Q: The target is a DUF6894 domain-containing protein from Methylobacterium: MPAYRFTVTIDDHAPHEPVFRHLRDADQAFDEAGRLAREIWAASGDQRLMRAVVVVTDAEGEIVLEFPFTEAITGP

The starting nanobody is: QLQLVESGGGLVQAGGSMRLSCAASGTFLILNMGWHRQAPGKQRELVAKIKGDSLIYDDSVKGRFTISRDNTKNTVYLQMNSLKVEDTAVYYCAAIALYGGIETYWGQGTQVTVSS

Backbone model:
Amino acid sequence: MPAYRFTVTIDDHAPHEPVFRHLRDADQAFDEAGRLAREIWAASGDQRLMRAVVVVTDAEGEIVLEFPFTEAITGP
Amino acid sequence: QLQLVESGGGLVQAGGSMRLSCAASGTFLILNMGWHRQAPGKQRELVAKIKGDSLIYDDSVKGRFTISRDNTKNTVYLQMNSLKVEDTAVYYCAAIALYGGIETYWGQGTQVTVSS
């Protein structure tokens, strides 16, 4: 299964080790980014997360997607 | 790897005060931090936690203990006032952090002994 790297960035700064997942494809990577963002928000509640983005890269280092935390936090 | 270093602790007279500090080091995203304690023969239990802007306290310490943090959010403090003998325990710093996953990380603990 392909490897994907998940980095939480706030103001273009990523002060943590990347999270690695082996997932079937980019659709699963999108779902995982959303799940991770929601789990982080639930644990933290830090207002700076309103400016945060989960950046997902593949094994070649190419950006596959960017998931803004606002999409995970807001919920009509 | 995340390292949590507690400082403070020791022997204090009932009715006295003590401040604990916990500094986090390493490359990680800290989601929240707090303090737990474990008295002999008892389970480890939450004392106080900072989650976002919320301060959460166990009922047994409300009004006596105050949790606070440095605005950098990598250091938390526990101010313990009006200490009672039943506050005697090993106090552990705890952090929920992102590193490979969302996990709870513990310090080595610091002994607080309240004498009557």

A: All structures here are modeled, so every binding effect is a prediction, not a measurement.

Q: Numbering each chain sequentially, what happens to affinity when G to L at position 52 is introduced into the binder?

A: Predicted affinity falls, so the starting design stays. G52 in CDR2 makes a backbone-to-backbone hydrogen bond with target S44, whereas the mutant cannot be placed reliably. A side chain may crowd that close approach.

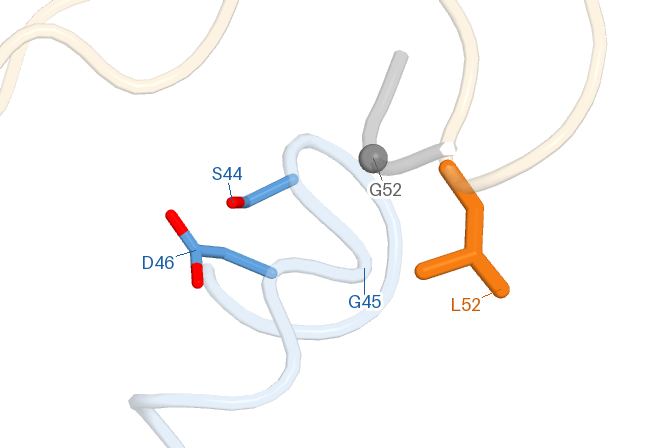
G to L at position 52, overlaid on the earlier pose, with old side chain gray, new orange, and target S44, G45 and D46 blue. Each close-up shows one of several predicted models, with close polar atoms joined by dashes; a bond that most other predictions lack is treated as absent in the text.

Q: Would G to N at position 100 be worth keeping?

A: Yes, predicted binding improves, making this the best design so far. This CDR3 residue keeps its backbone hydrogen bond to target R21, and the new amide adds another, plausibly outweighing binder Y99's lost packing against target E17.

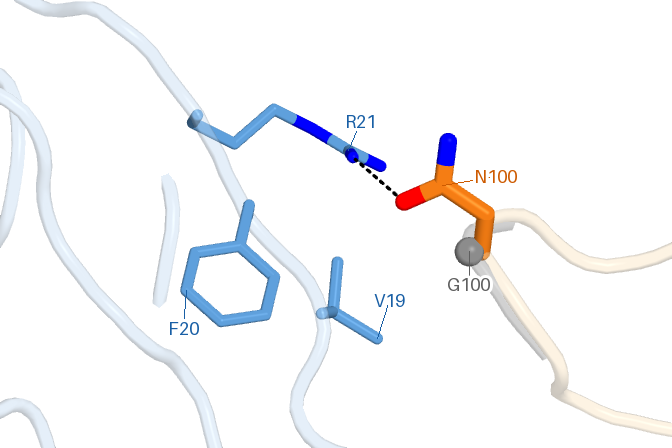
G to N at position 100, with target V19, F20 and R21.

Q: How does T to S at position 27, with Y to K at position 99, change affinity?

A: Predicted affinity is about unchanged, and neither swap is kept. In CDR1, T27 rests against target H16, which serine only grazes. In CDR3, position 99 hardly reaches the target with either residue.

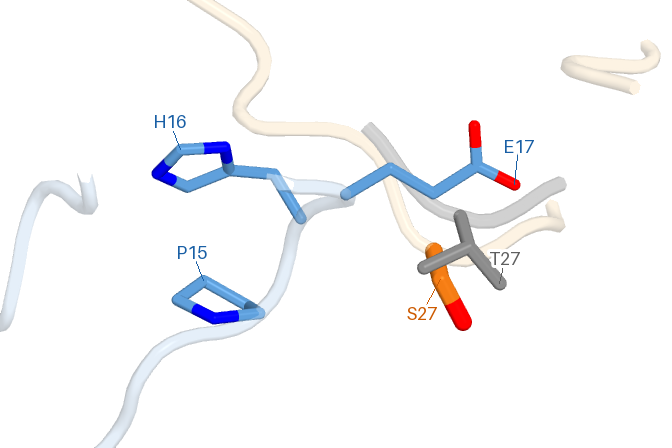
T to S at position 27, with target P15, H16 and E17.

Q: Should I prioritize N to Q at position 32 with Y to S at position 99?

A: Yes, predicted binding rises, and both swaps carry forward. Either amide at CDR1 position 32 bonds to target A43's backbone, and position 99 stays peripheral. Binder L98 gains packing against target I40, while binder L31 loses a backbone hydrogen bond to target S44. Neither swap can be credited alone.

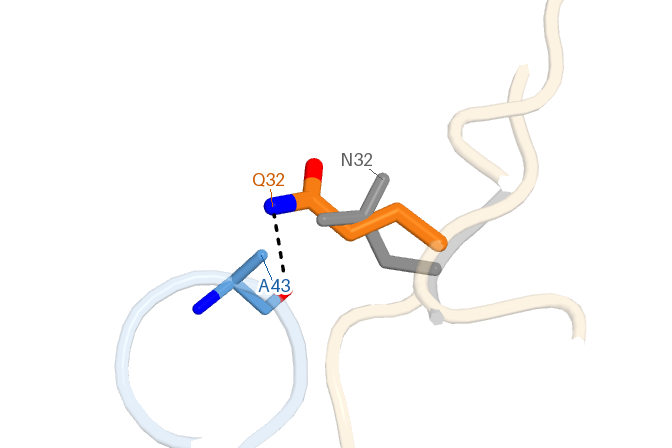
N to Q at position 32, with target A43.

Q: Tell me if F to V at position 28 compromises binding.

A: No, modeled binding is intact, though the swap isn't adopted. This CDR1 residue loses its backbone hydrogen bond to target P15, and binder L98 leaves target H16, apparently at little cost.

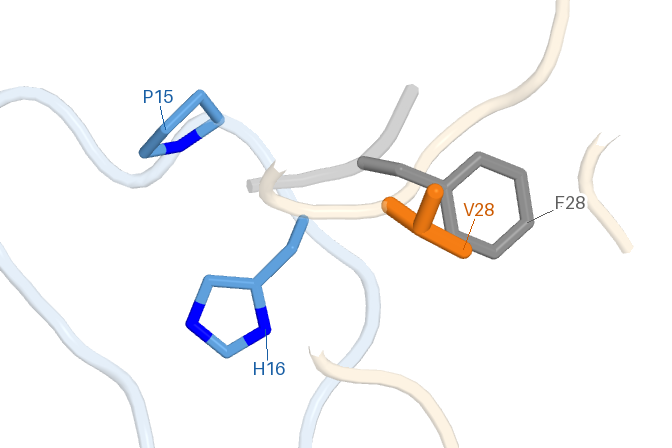
F to V at position 28, with target P15 and H16.

Q: What happens to affinity with F to G at position 28?

A: Predicted affinity falls, so F28 stays. The bond to target P15 goes, and binder T27 gains contact with target E17. Valine loses the same bond harmlessly, so glycine's flexibility may be the problem.

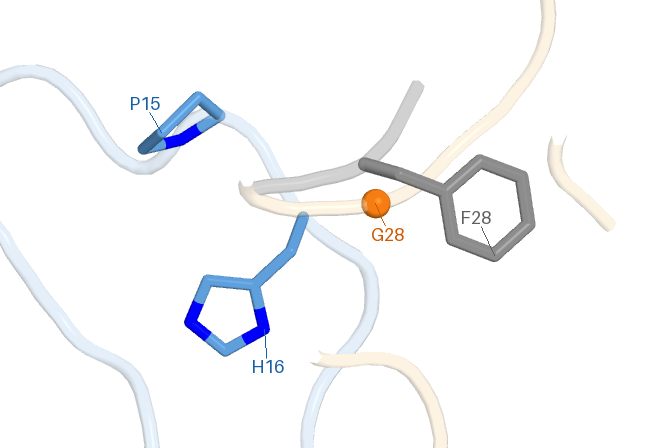
F to G at position 28, with target P15 and H16.

Q: If G to R at position 101 were adopted, would it be worth keeping?

A: Yes, computed binding improves, and this mutant becomes the best design so far. Like glycine, arginine here in CDR3 only brushes target R21. The benefit may be indirect: binder N100 gains a hydrogen bond to target F20's backbone, although binder L98 loses contact with target H16.

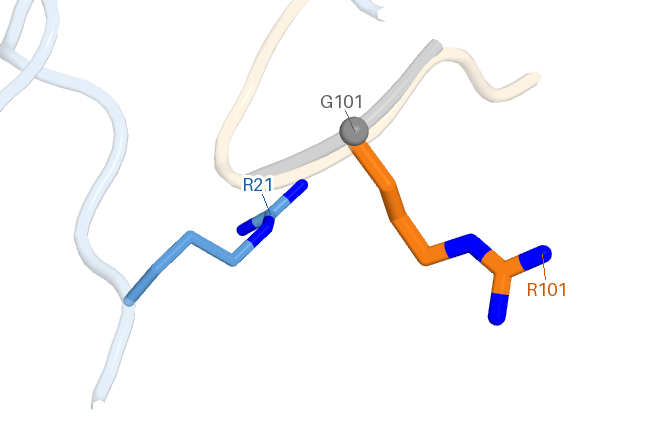
G to R at position 101, with target R21.

Q: How does K to M at position 51 change affinity?

A: It is expected to lower it. K51 in CDR2 bonds to target A42's backbone and lies against A43 and S44. Methionine retains only the S44 contact, and its side chain cannot donate a hydrogen bond, which likely explains the drop.

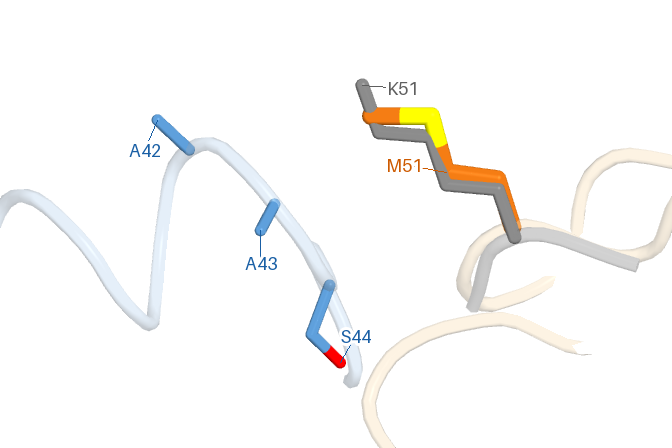
K to M at position 51, with target A42, A43 and S44.

Q: Should I prioritize Q to N at position 32 with N to P at position 100?

A: No, predicted binding falls sharply. Binder N32 still bonds to target A43, but proline, lacking both a backbone NH and a polar side chain, loses the hydrogen bonds to target F20 and R21. CDR1's backbone bonding also shifts from target E17 to P15. Proline is the likelier cause, though it isn't tested alone.

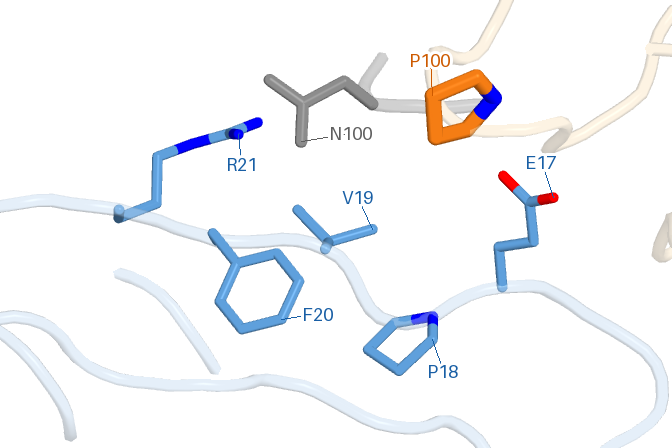
N to P at position 100, with target E17 through R21.

Q: Tell me if L to V at position 31, with N to F at position 100, compromises binding.

A: Yes, predicted binding suffers badly, and no reliable pose emerges. L31 in CDR1 normally nestles against target I40, A43 and S44, while N100 bonds to target F20 and R21. Valine is shorter and phenylalanine lacks the amide, so either could contribute.

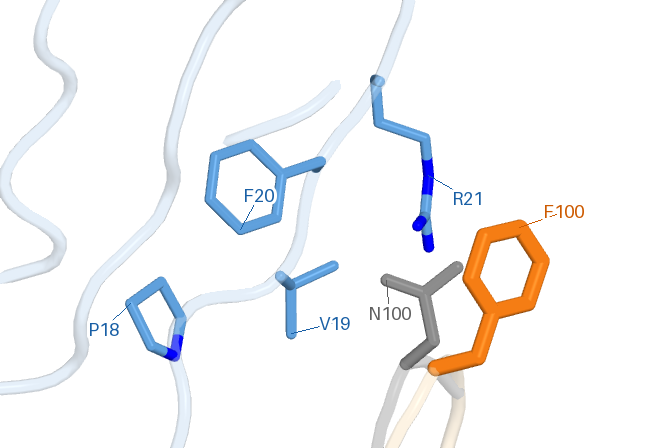
N to F at position 100, with target P18 through R21.

Q: What happens to affinity with L to W at position 98 and I to V at position 102?

A: Computed affinity falls steeply. In CDR3, tryptophan keeps leucine's contacts with target V19 and I40 and adds V8, H16 and L36. Valine keeps target E39 but trades I40 for A43. Binder L29 loses target H16, and binder N100 loses its F20 bond. The bulky ring may displace its neighbors, but the swaps' effects can't be separated.

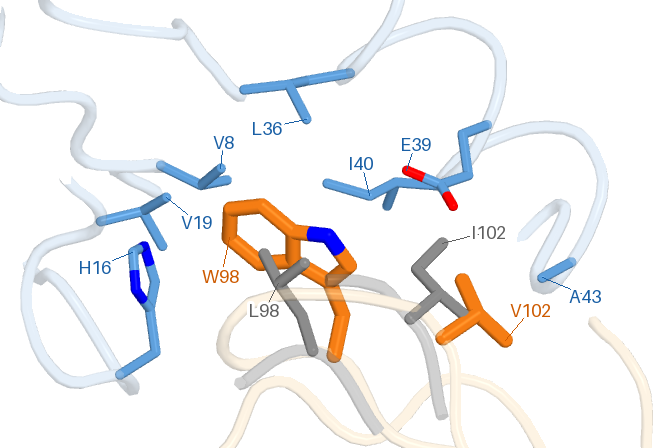
L to W at position 98 and I to V at position 102, with target V8, H16, V19, L36, E39, I40 and A43.

Q: Would L to F at position 98 be worth keeping?

A: No, predicted binding declines. The ring adds contacts with target H16 and L36, but binder L29 comes away from target V8 and H16 toward P15, and binder T27 loses its backbone bond to target E17. Extra bulk here seems to disturb CDR1.

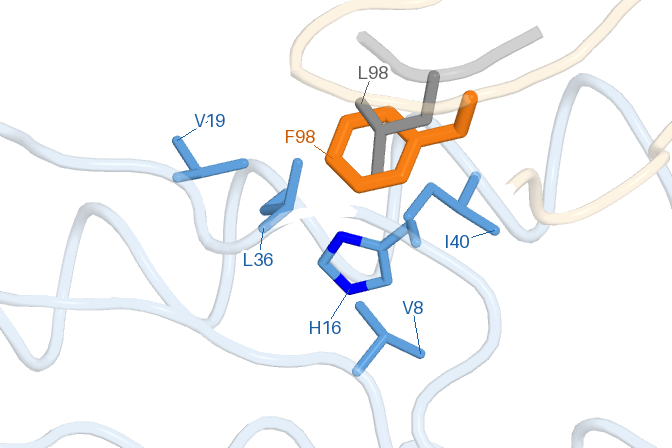
L to F at position 98, with target V8, H16, V19, L36 and I40.

Q: How does L to K at position 29 change affinity?

A: It is predicted to lower it greatly. L29 in CDR1 sits against target V8 and H16. Lysine keeps only H16, and binder T27's bond to target E17 disappears. A charged group probably suits the nonpolar V8 surface poorly.

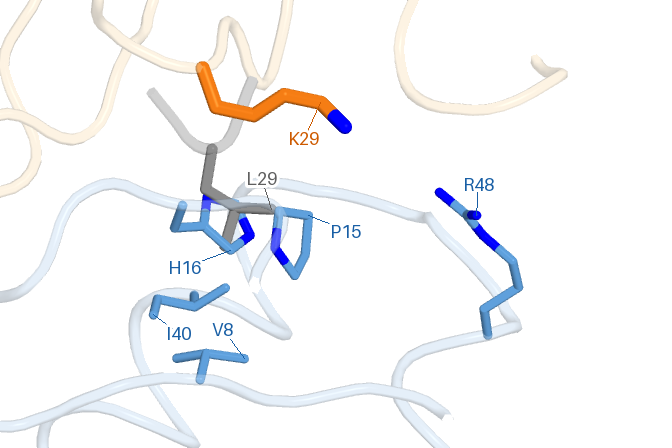
L to K at position 29, with target V8, P15, H16, I40 and R48.

Q: Should I prioritize F to Q at position 28 with N to W at position 100?

A: No, modeled binding falls. Binder F28 now only skims the target, whereas glutamine bonds to target E17. Tryptophan keeps the backbone bond to target R21 but loses asparagine's side-chain bonds to F20 and R21, which may outweigh that gain.

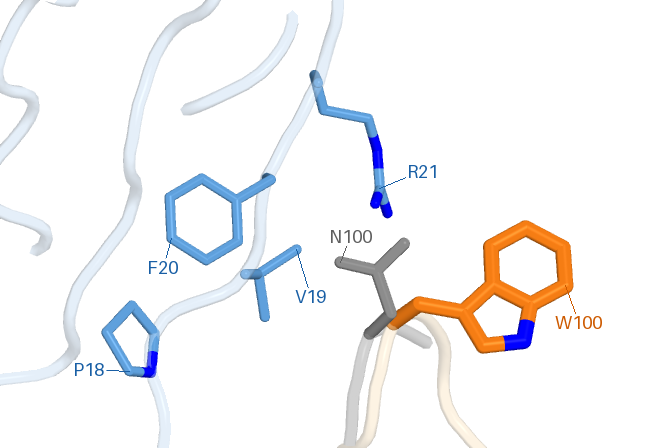
N to W at position 100, with target P18 through R21.

Q: Tell me if N to V at position 100 compromises binding.

A: Yes, predicted binding weakens. Valine also preserves only the backbone bond to target R21. Binder L98 gains contact with target L36, but that apparently can't replace the amide's hydrogen bonds.

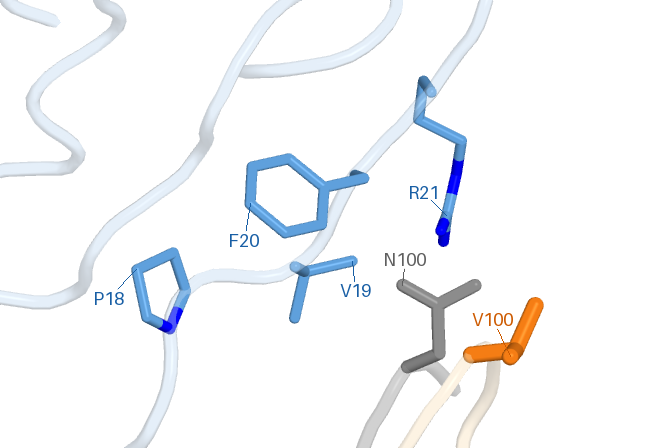
N to V at position 100, with target P18 through R21.

Q: What happens to affinity with F to H at position 28?

A: Predicted affinity holds steady, and F28 stays. Phenylalanine lightly touches target P15 and H16, and histidine is similarly marginal beside H16 and E17.

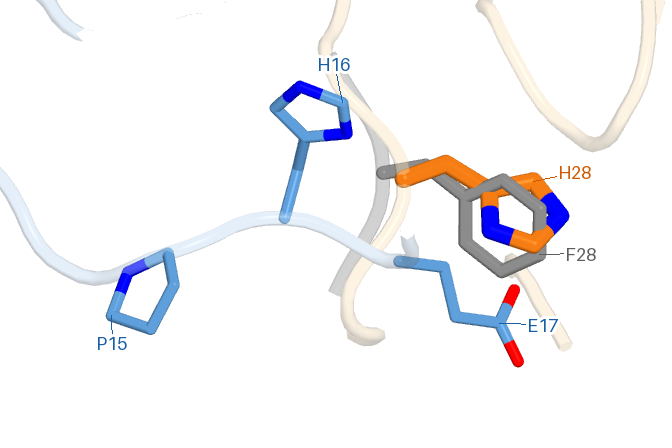
F to H at position 28, with target P15, H16 and E17.

Q: Would L to S at position 31 be worth keeping?

A: No, predicted binding declines severely, and the mutant has no dependable placement. Small, polar serine presumably cannot replace leucine's packing against the target helix at I40, A43 and S44.

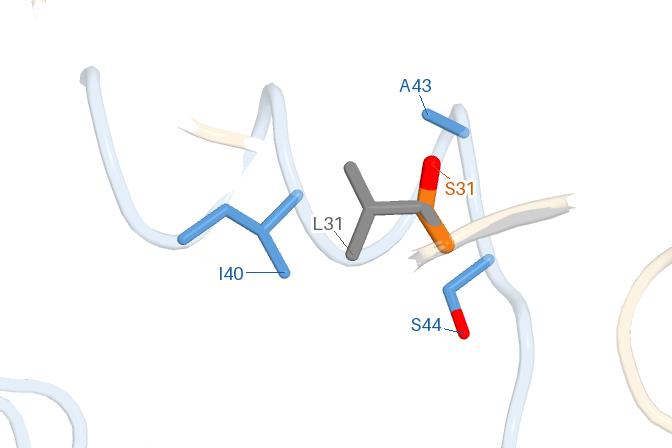
L to S at position 31, overlaid on the earlier pose, with target I40, A43 and S44.

Q: Which design is best overall?

A: The one combining N to Q at position 32, Y to S at position 99, G to N at position 100 and G to R at position 101. It is predicted to bind far better than the start, with moderate confidence in its interface.

Its sequence is: QLQLVESGGGLVQAGGSMRLSCAASGTFLILQMGWHRQAPGKQRELVAKIKGDSLIYDDSVKGRFTISRDNTKNTVYLQMNSLKVEDTAVYYCAAIALSNRIETYWGQGTQVTVSS

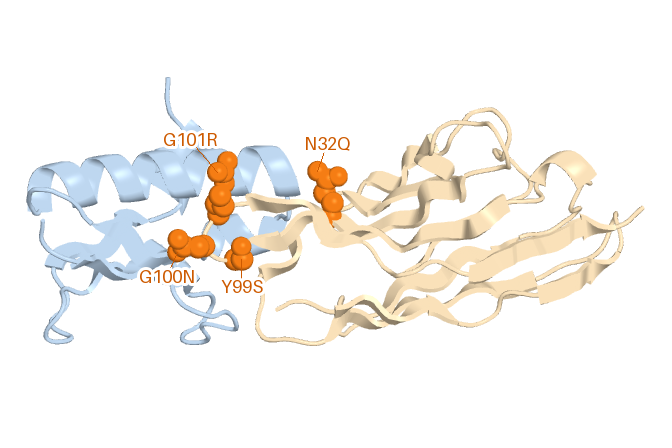
The final complex, with target pale blue, binder pale orange, and side chains differing from the start as orange spheres.

Q: What does this target want from a binder?

A: The predictions favor aliphatic side chains at binder L29, L31, L98 and I102, covering target V8, H16, V19 and the helix around I40. They also favor hydrogen-bonding side chains: binder N100 for target F20 and R21, and binder K51 and Q32 for the backbone of target A42 and A43. Binder T27 and G52 add backbone bonds, and R101 seems to help indirectly. Positions 28 and 99 tolerate some variety.

They disfavor leucine at 52, glycine at 28, lysine at 29, serine at 31, methionine at 51, aromatic rings at 98, and giving up the amide at 100.